Mutating a minibinder against an LprI family protein

The target was a lysozyme inhibitor LprI family protein from Paraburkholderia.

Target sequence: MKNNVLALASFLIAVSLNTSAETRYSGKFDYRKFEPSTTYFQGRTSAQVDHLCKTGEHAGTGDIEECGHRDFERATAKLDKIIASSTADIKKNDVDLARDNQPAALPYFLKAETAWRQYRDNTCYSGSYQIGEASLKYVDFWHCMATMTQNHAKELTRKDE

Starting minibinder: SKRSPQDEAYLALLIRFEAREFGLPEASFEDEDAAAAVDTSGFSPEQRVLFKAYKRILKKLSRQ

Co-folded model of the target and the binder:
């Protein structure tokens, strides 16, 4: 009776160590390690990619993924410009606030943008993994990332105060 | 409630892709009710995985 417990524990440990290899379809990914969409579309013109992503004509799953990735890249470039402009404006206003012995706003704006990026990434990972299939989960992931980034850029430029 | 223009464009691409992959009308993929009515008995294992993932995306989009 004493040997049965040791044999079971040894088997479970060995199985765990031997089955930990990751693949493209292991269910985890880091979007920051993906190559730019321009690498995927190499050899196609911007107009050809625009037509493919707008119409889906003859598009495979990889094309749909990278169209979403491209949308995210464009939204990111737009957001980065807006954050840089907002940072410059808030920094200038903080000089005036300091003269009035008021707290600076810039540190809170930057903390908010950092927290928002973490919220976006986790929201889109969670939604993507809930899809369950590797190819469509990347399709869903990039759409989520692009849409949330576009909406955030829009919110930062809205004038309703 | 109301689906955004970004989600509408995305869904339109997905519907076209799904209809082509399954050889079914686009109408079969337009919403959760249409997708639920699809006869899957002839689907390959790969098609079943793809279709299940598609239905999850539809459910996610309908919650917005």
């Amino acid at each position: 009776m004493k040997n049965n417990v040791l044999a079971l524990a040894s088997f479970l440990i060995a199985v765990s160590l031997n089955t930990s290899a990751e693949t493209r379809y292991s269910g985890k990914f880091d979007y920051r390690k993906f190559e730019p969409s321009t690498t995927y579309f190499q050899g196609r013109t911007s107009a050809q990619v625009d037509h493919l992503c707008k119409t889906g004509e003859h598009a495979g799953t990889g094309d749909i993924e990278e169209c979403g990735h491209r949308d995210f890249e464009r939204a990111t470039a737009k957001l980065d410009k807006i954050i840089a402009s907002s940072t410059a404006d808030i920094k200038k206003n903080d000089v005036d606030l300091a003269r009035d012995n008021q707290p600076a706003a810039l540190p809170y704006f930057l903390k908010a943008e950092t927290a928002w990026r973490q919220y976006r990434d986790n929201t889109c990972y969670s939604g993507s993994y809930q899809i369950g299939e590797a190819s469509l989960k990347y399709v869903d992931f990039w759409h989520c990332m692009a849409t949330m980034t576009q909406n955030h850029a829009k919110e930062l430029t809205r004038k309703d105060e | 409630s109301k689906r955004s223009p970004q989600d509408e464009a995305y869904l339109a691409l997905l519907i076209r892709f799904e209809a082509r992959e399954f050889g079914l009308p686009e109408a079969s993929f337009e919403d959760e009710d249409a997708a639920a009515a699809v006869d899957t008995s002839g689907f390959s294992p790969e098609q079943r995985v793809l279709f299940k993932a598609y239905k999850r995306i539809l459910k996610k989009l309908s919650r917005q």

All structures and outcomes described here were computed, and none was confirmed by experiment.

The first mutant changed binder Tyr10 to His, in helix 1, where the tyrosine lay against target Val139 and His143. The modelled interface deteriorated, and the starting sequence remained the working design. Histidine kept both contacts, but binder Gln6 lost its hydrogen bond to target Asn151, while binder Phe17 reached target Leu136. A smaller, more polar ring probably covered this partly hydrophobic patch less well.

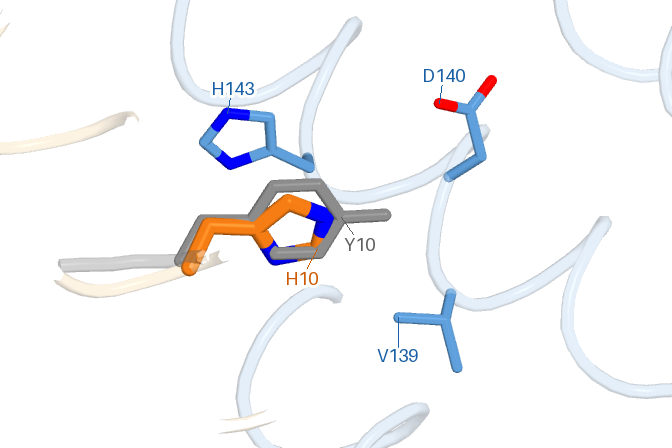
Binder Tyr10 (gray) to His (orange), with target Val139, Asp140 and His143 in blue. Here and below, any dashes link polar atoms that lie close in one sampled model; the text counts only contacts that most of the models share.

Binder Phe17, which rested on target Gly60, Thr61 and Ile64, was next changed to Ala. The mutation was predicted to be advantageous and entered the working design. Alanine only grazed those residues and target Ala59, and binder Glu18 gained a hydrogen bond to target Thr61. The ring may have been too bulky for a place where the helix ran close to the target backbone.

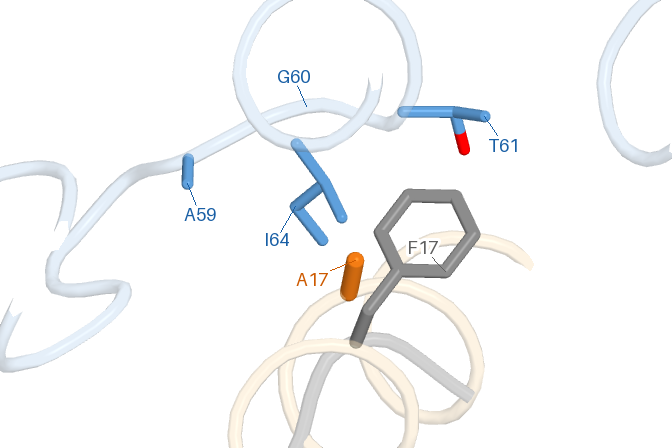
Binder Phe17 to Ala, with target Ala59, Gly60, Thr61 and Ile64.

Binder Glu18 to Val replaced the glutamate that made this hydrogen bond and also touched target Leu136. The mutant was a better predicted binder and became the working design. Valine merely brushed target Thr61, so added contacts did not explain the gain. Holding a charge beside a leucine may have cost more than the hydrogen bond returned.

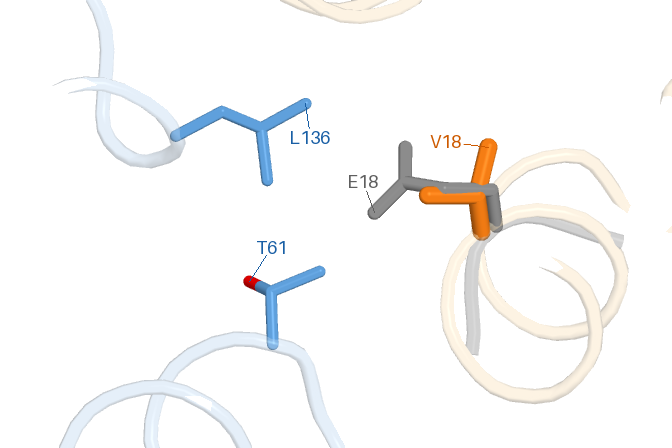
Binder Glu18 to Val, with target Thr61 and Leu136.

Binder Ala12, which had no consistent contact with the target, was changed to Arg. This was predicted to be neutral and was not adopted. The arginine only skimmed target Lys54, suggesting a position at the margin of the interface.

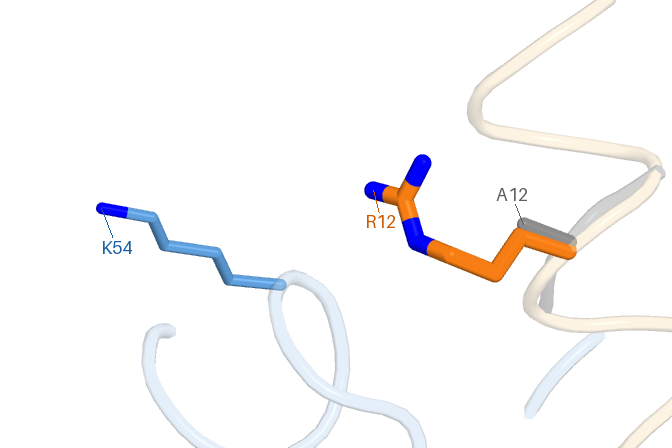
Binder Ala12 to Arg, with target Lys54.

In binder Leu14 to Glu, the original side chain made only glancing contact with target Leu136 and Val139. The change was expected to hurt, and leucine stayed. Glutamate settled against Val139, and new binder contacts appeared: Tyr10 and Arg63 hydrogen-bonded to target Asp71 and Gln130, respectively, and Leu13 met target Ile64. However, binder Tyr10 left target Val139, and binder Ile57 left target Asp140. The cost of drawing a carboxylate out of water onto a hydrophobic surface probably outweighed the gains.

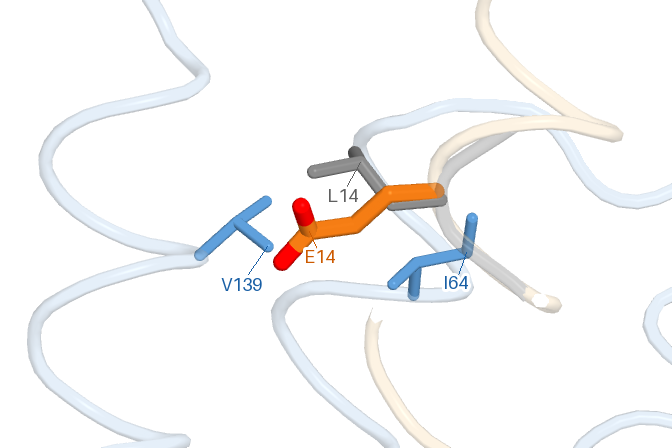
Binder Leu14 to Glu, with the old binder superimposed on the new pose beside target Ile64 and Val139.

Binder Leu13 to Phe enlarged a side chain that leaned on target Thr55. The result was a poorer predicted binder, which was set aside. The ring spanned target Thr55, Gly56 and Ile64, and binder Tyr10 also reached Ile64. Binder Arg16 traded its packing against Gly56 for a hydrogen bond to that residue's backbone, while binder Gln6 lost contact with target Thr147. Accommodating the ring may have shifted helix 1 unfavorably.

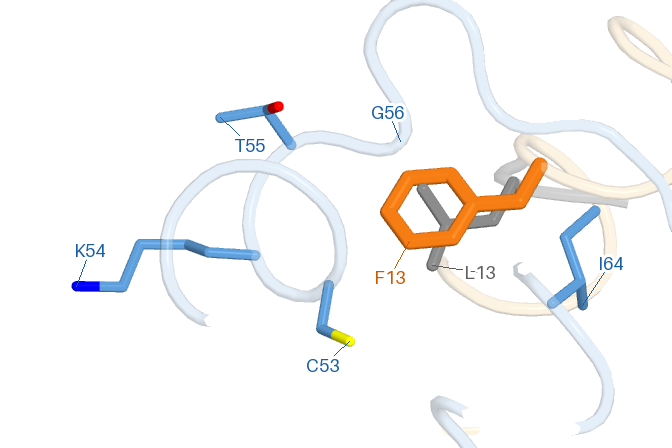
Binder Leu13 to Phe, with target Cys53, Lys54, Thr55, Gly56 and Ile64.

In helix 4, binder Leu50 to Ile reshaped a side chain in contact with target Leu136. The modelled interface scarcely changed in quality, so leucine was retained. Isoleucine held the same contact, and binder Glu21 gained packing and hydrogen bonds with target Thr61, without evident benefit. Either isomer seemed adequate here.

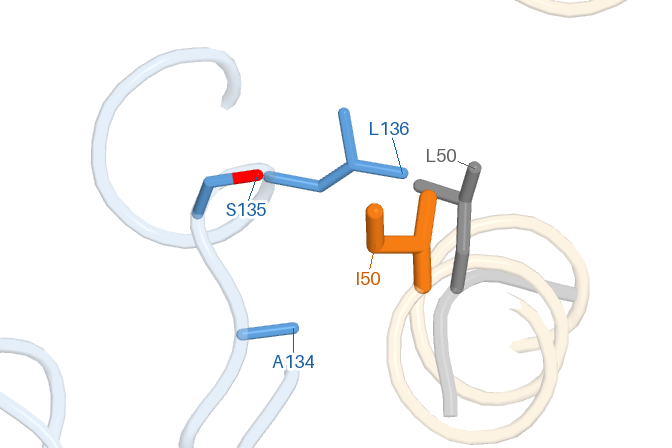
Binder Leu50 to Ile, with target Ala134, Ser135 and Leu136.

The next mutant combined binder Ala17 to Phe, Val18 to Glu, Arg48 to Lys and Val49 to Ala. In the working design, Ala17 sat against target Gly60 and Thr61, Val18 grazed Thr61, Arg48 had no stable partner, and Val49 touched target Ala134. Together the mutations were predicted to be strongly deleterious, and none was kept. Phe17 added contact with target Ile64 and binder Arg16 pressed against target Thr55, but Glu18 and Ala49 hardly reached target Leu136 and Glu133, respectively. Reversing both earlier gains plausibly contributed, although the four effects could not be separated.

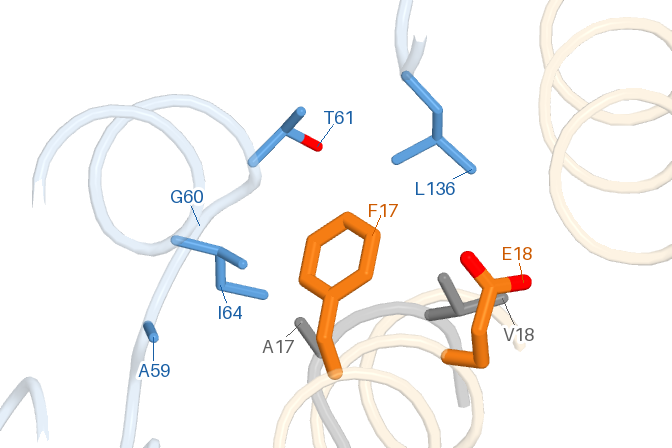
Binder Ala17 to Phe and Val18 to Glu, with target Ala59, Gly60, Thr61, Ile64 and Leu136.

Binder Ala9 to Glu altered a position with no lasting target contact. It was predicted to be tolerated, without a gain, and alanine remained. The glutamate likewise found no partner and presumably stayed in water. Binder Gln6 lost its contact with target Thr147 at no apparent cost.

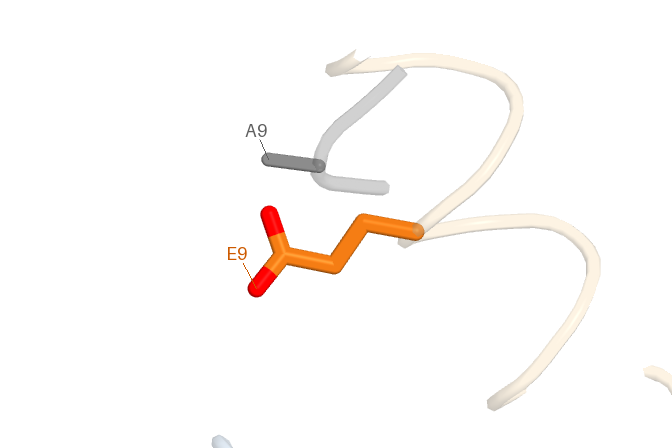
Binder Ala9 to Glu, with no target residue near enough to be drawn.

Binder Ala17, lying against target Gly60 and Thr61, was then changed to Trp. The modelled interface deteriorated sharply, and the working design stood. Tryptophan extended to target Ile64 and Leu136 as well. Binder Leu13 and Arg16 gained packing with target Ile64 and Thr55, respectively, while binder Gln6 left target Thr147. Like phenylalanine, the large ring touched more of the target yet fared worse than alanine, probably because it hindered the seating of the helix.

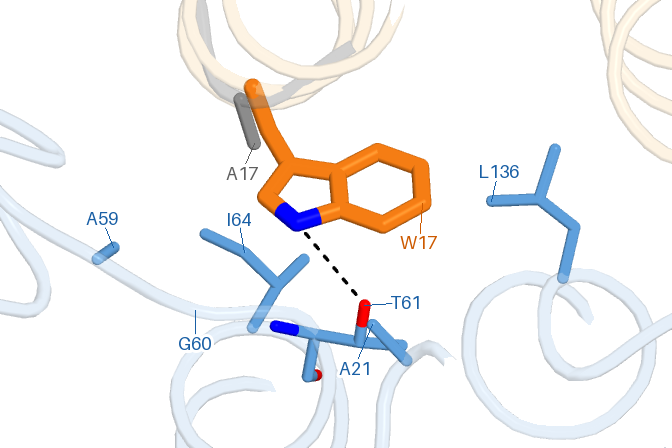
Binder Ala17 to Trp, with target residues including Gly60, Thr61, Ile64 and Leu136.

Another mutant joined binder Gln6 to Arg, Ala17 to Lys, Ala53 to Ser and Ile57 to Val. Gln6 had touched target Thr147 and hydrogen-bonded to target Gln150 and Asn151, and Ala17 had met target Gly60 and Thr61. Ala53 had rested on target Leu136, and Ile57 on target Ile131, Leu136 and Asp140. The combination was predicted to be severely damaging and was discarded. The binder could not be placed reliably, so no new contacts could be assigned. A long, charged residue at position 17 and reduced hydrophobic packing in helix 4 were possible causes, but no mutation could be singled out.

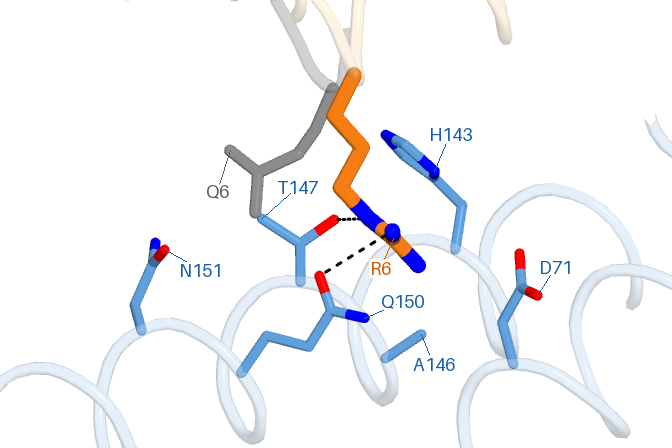
Binder Gln6 to Arg, with target residues including His143, Thr147, Gln150 and Asn151.

Binder Val49 to Glu introduced a charge where valine touched target Ala134. The mutation was expected neither to help nor to hurt and was not carried forward. Glutamate made only faint contact with Ala134, which suggested that the valine's packing contributed little.

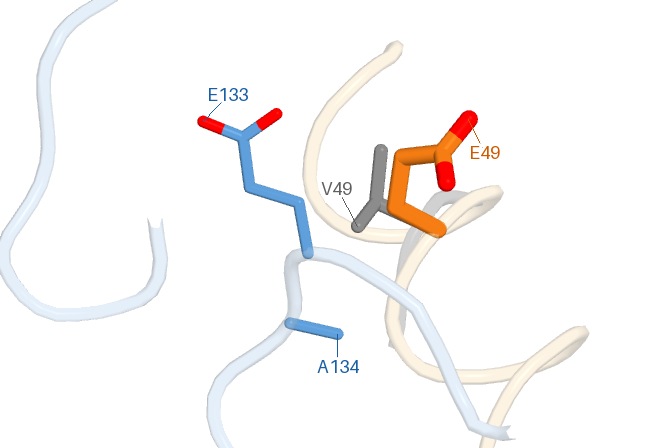
Binder Val49 to Glu, with target Glu133 and Ala134.

Binder Arg16, which hydrogen-bonded to the backbone of target Thr55 and lay along target Gly56, was changed to Lys. The mutant was a comparable predicted binder, and arginine stayed. Lysine kept the Gly56 contact without the hydrogen bond, so that bond appeared dispensable.

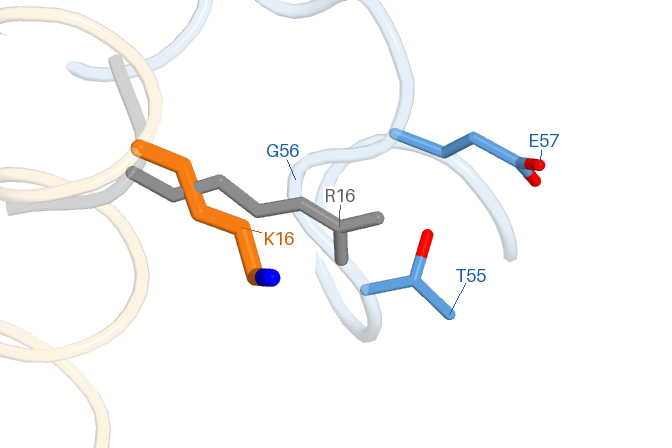
Binder Arg16 to Lys, with target Thr55, Gly56 and Glu57.

Binder Tyr10 to Phe, Ala12 to Arg, Val18 to Met and Arg48 to Gln were made together. Tyr10 had covered target Val139 and His143, Val18 had brushed target Thr61, and the other two had lacked regular target contacts. The modelled interface improved, and all four mutations entered the working design. Phe10 preserved the ring's contacts, Met18 reached target Leu136, and binder Leu13 gained contact with target Ile64, while Arg12 and Gln48 remained unengaged. Better hydrophobic coverage was a plausible reason, though no single mutation could be credited.

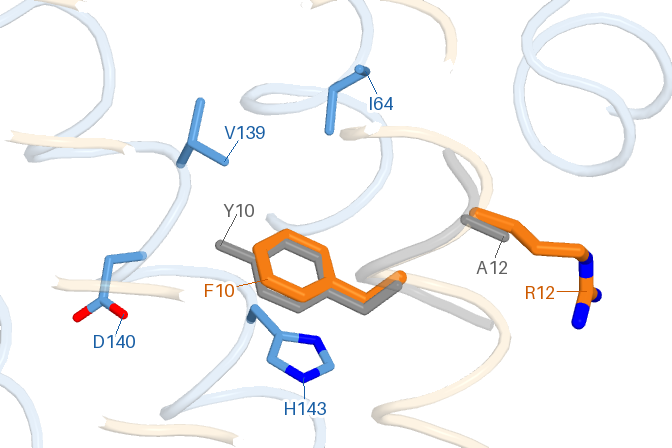
Binder Tyr10 to Phe and Ala12 to Arg, with target Ile64, Val139, Asp140 and His143.

Binder Ala53 to Leu enlarged a residue that sat against target Leu136. This gave a much poorer predicted binder, and alanine was retained. Leucine touched target Ile131 and Ala134 as well as Leu136, while binder Val49 lost its contact with Ala134. The extra bulk probably disturbed the close approach of helix 4.

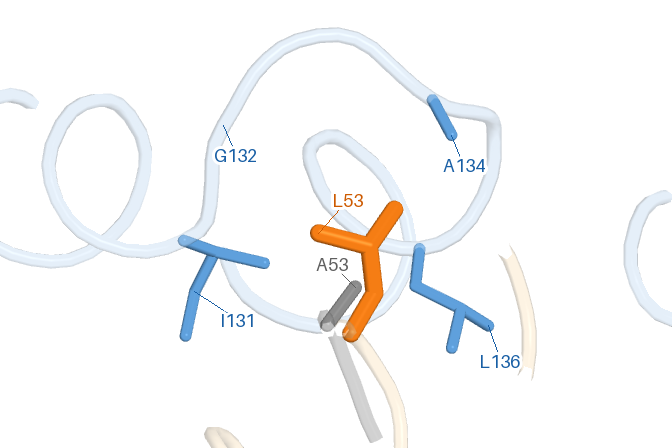
Binder Ala53 to Leu, with target Ile131, Gly132, Ala134 and Leu136.

Binder Val49 to Ile lengthened the side chain resting on target Ala134. The change was predicted to be neutral, and valine remained. Isoleucine made the same contact, consistent with the tolerance this position had shown for glutamate.

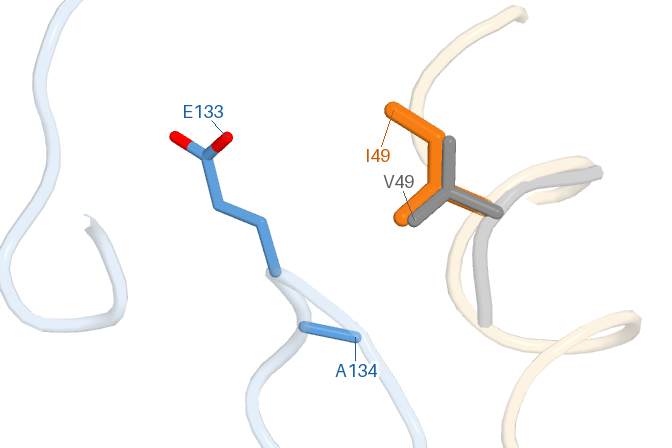
Binder Val49 to Ile, with target Glu133 and Ala134.

The best design overall differed from the start by Tyr10 to Phe, Ala12 to Arg, Phe17 to Ala, Glu18 to Met and Arg48 to Gln. It was a far better predicted binder than the starting design, and its interface was modelled with confidence.

Final sequence: SKRSPQDEAFLRLLIRAMAREFGLPEASFEDEDAAAAVDTSGFSPEQQVLFKAYKRILKKLSRQ

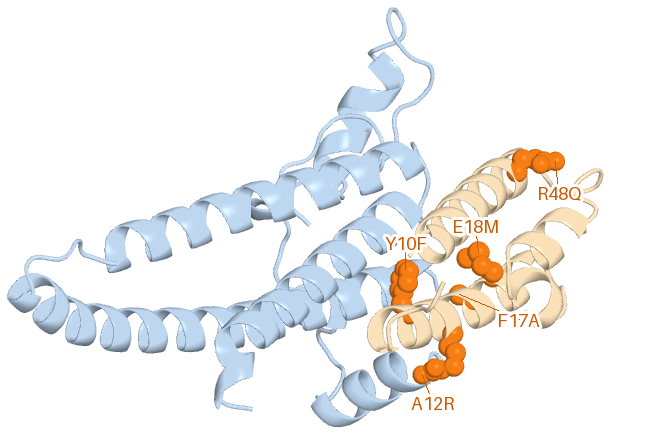
The whole final complex, with the target in pale blue, the binder in pale orange and the side chains that differ from the start as orange spheres.

The predictions favored a binder that laid hydrophobic side chains over target Ile64, Ile131, Leu136 and Val139. In helix 1 these were Phe or Tyr at position 10, Leu at 13 and 14, and Met or Val at 18. In helix 4 they were Leu or Ile at 50, Ala at 53 and Ile at 57. Polar contacts surrounded this core: binder Gln6 and Asp7 hydrogen-bonded to target Asn151 and His143, binder Arg16, Arg20 and Arg56 to the target backbone at Thr55, Ala59 and Ile131, and binder Lys60 formed a salt bridge with target Asp140. Of these polar residues only Arg16 was mutated alone, and lysine served about as well. Binder positions 9, 12 and 49 tolerated charge.

Above all, the predictions favored keeping binder positions 17 and 53 as small as alanine. They argued against aromatic rings at 13 and 17, leucine at 53, histidine at 10 and glutamate at 14 or 18, even where those residues touched more of the target.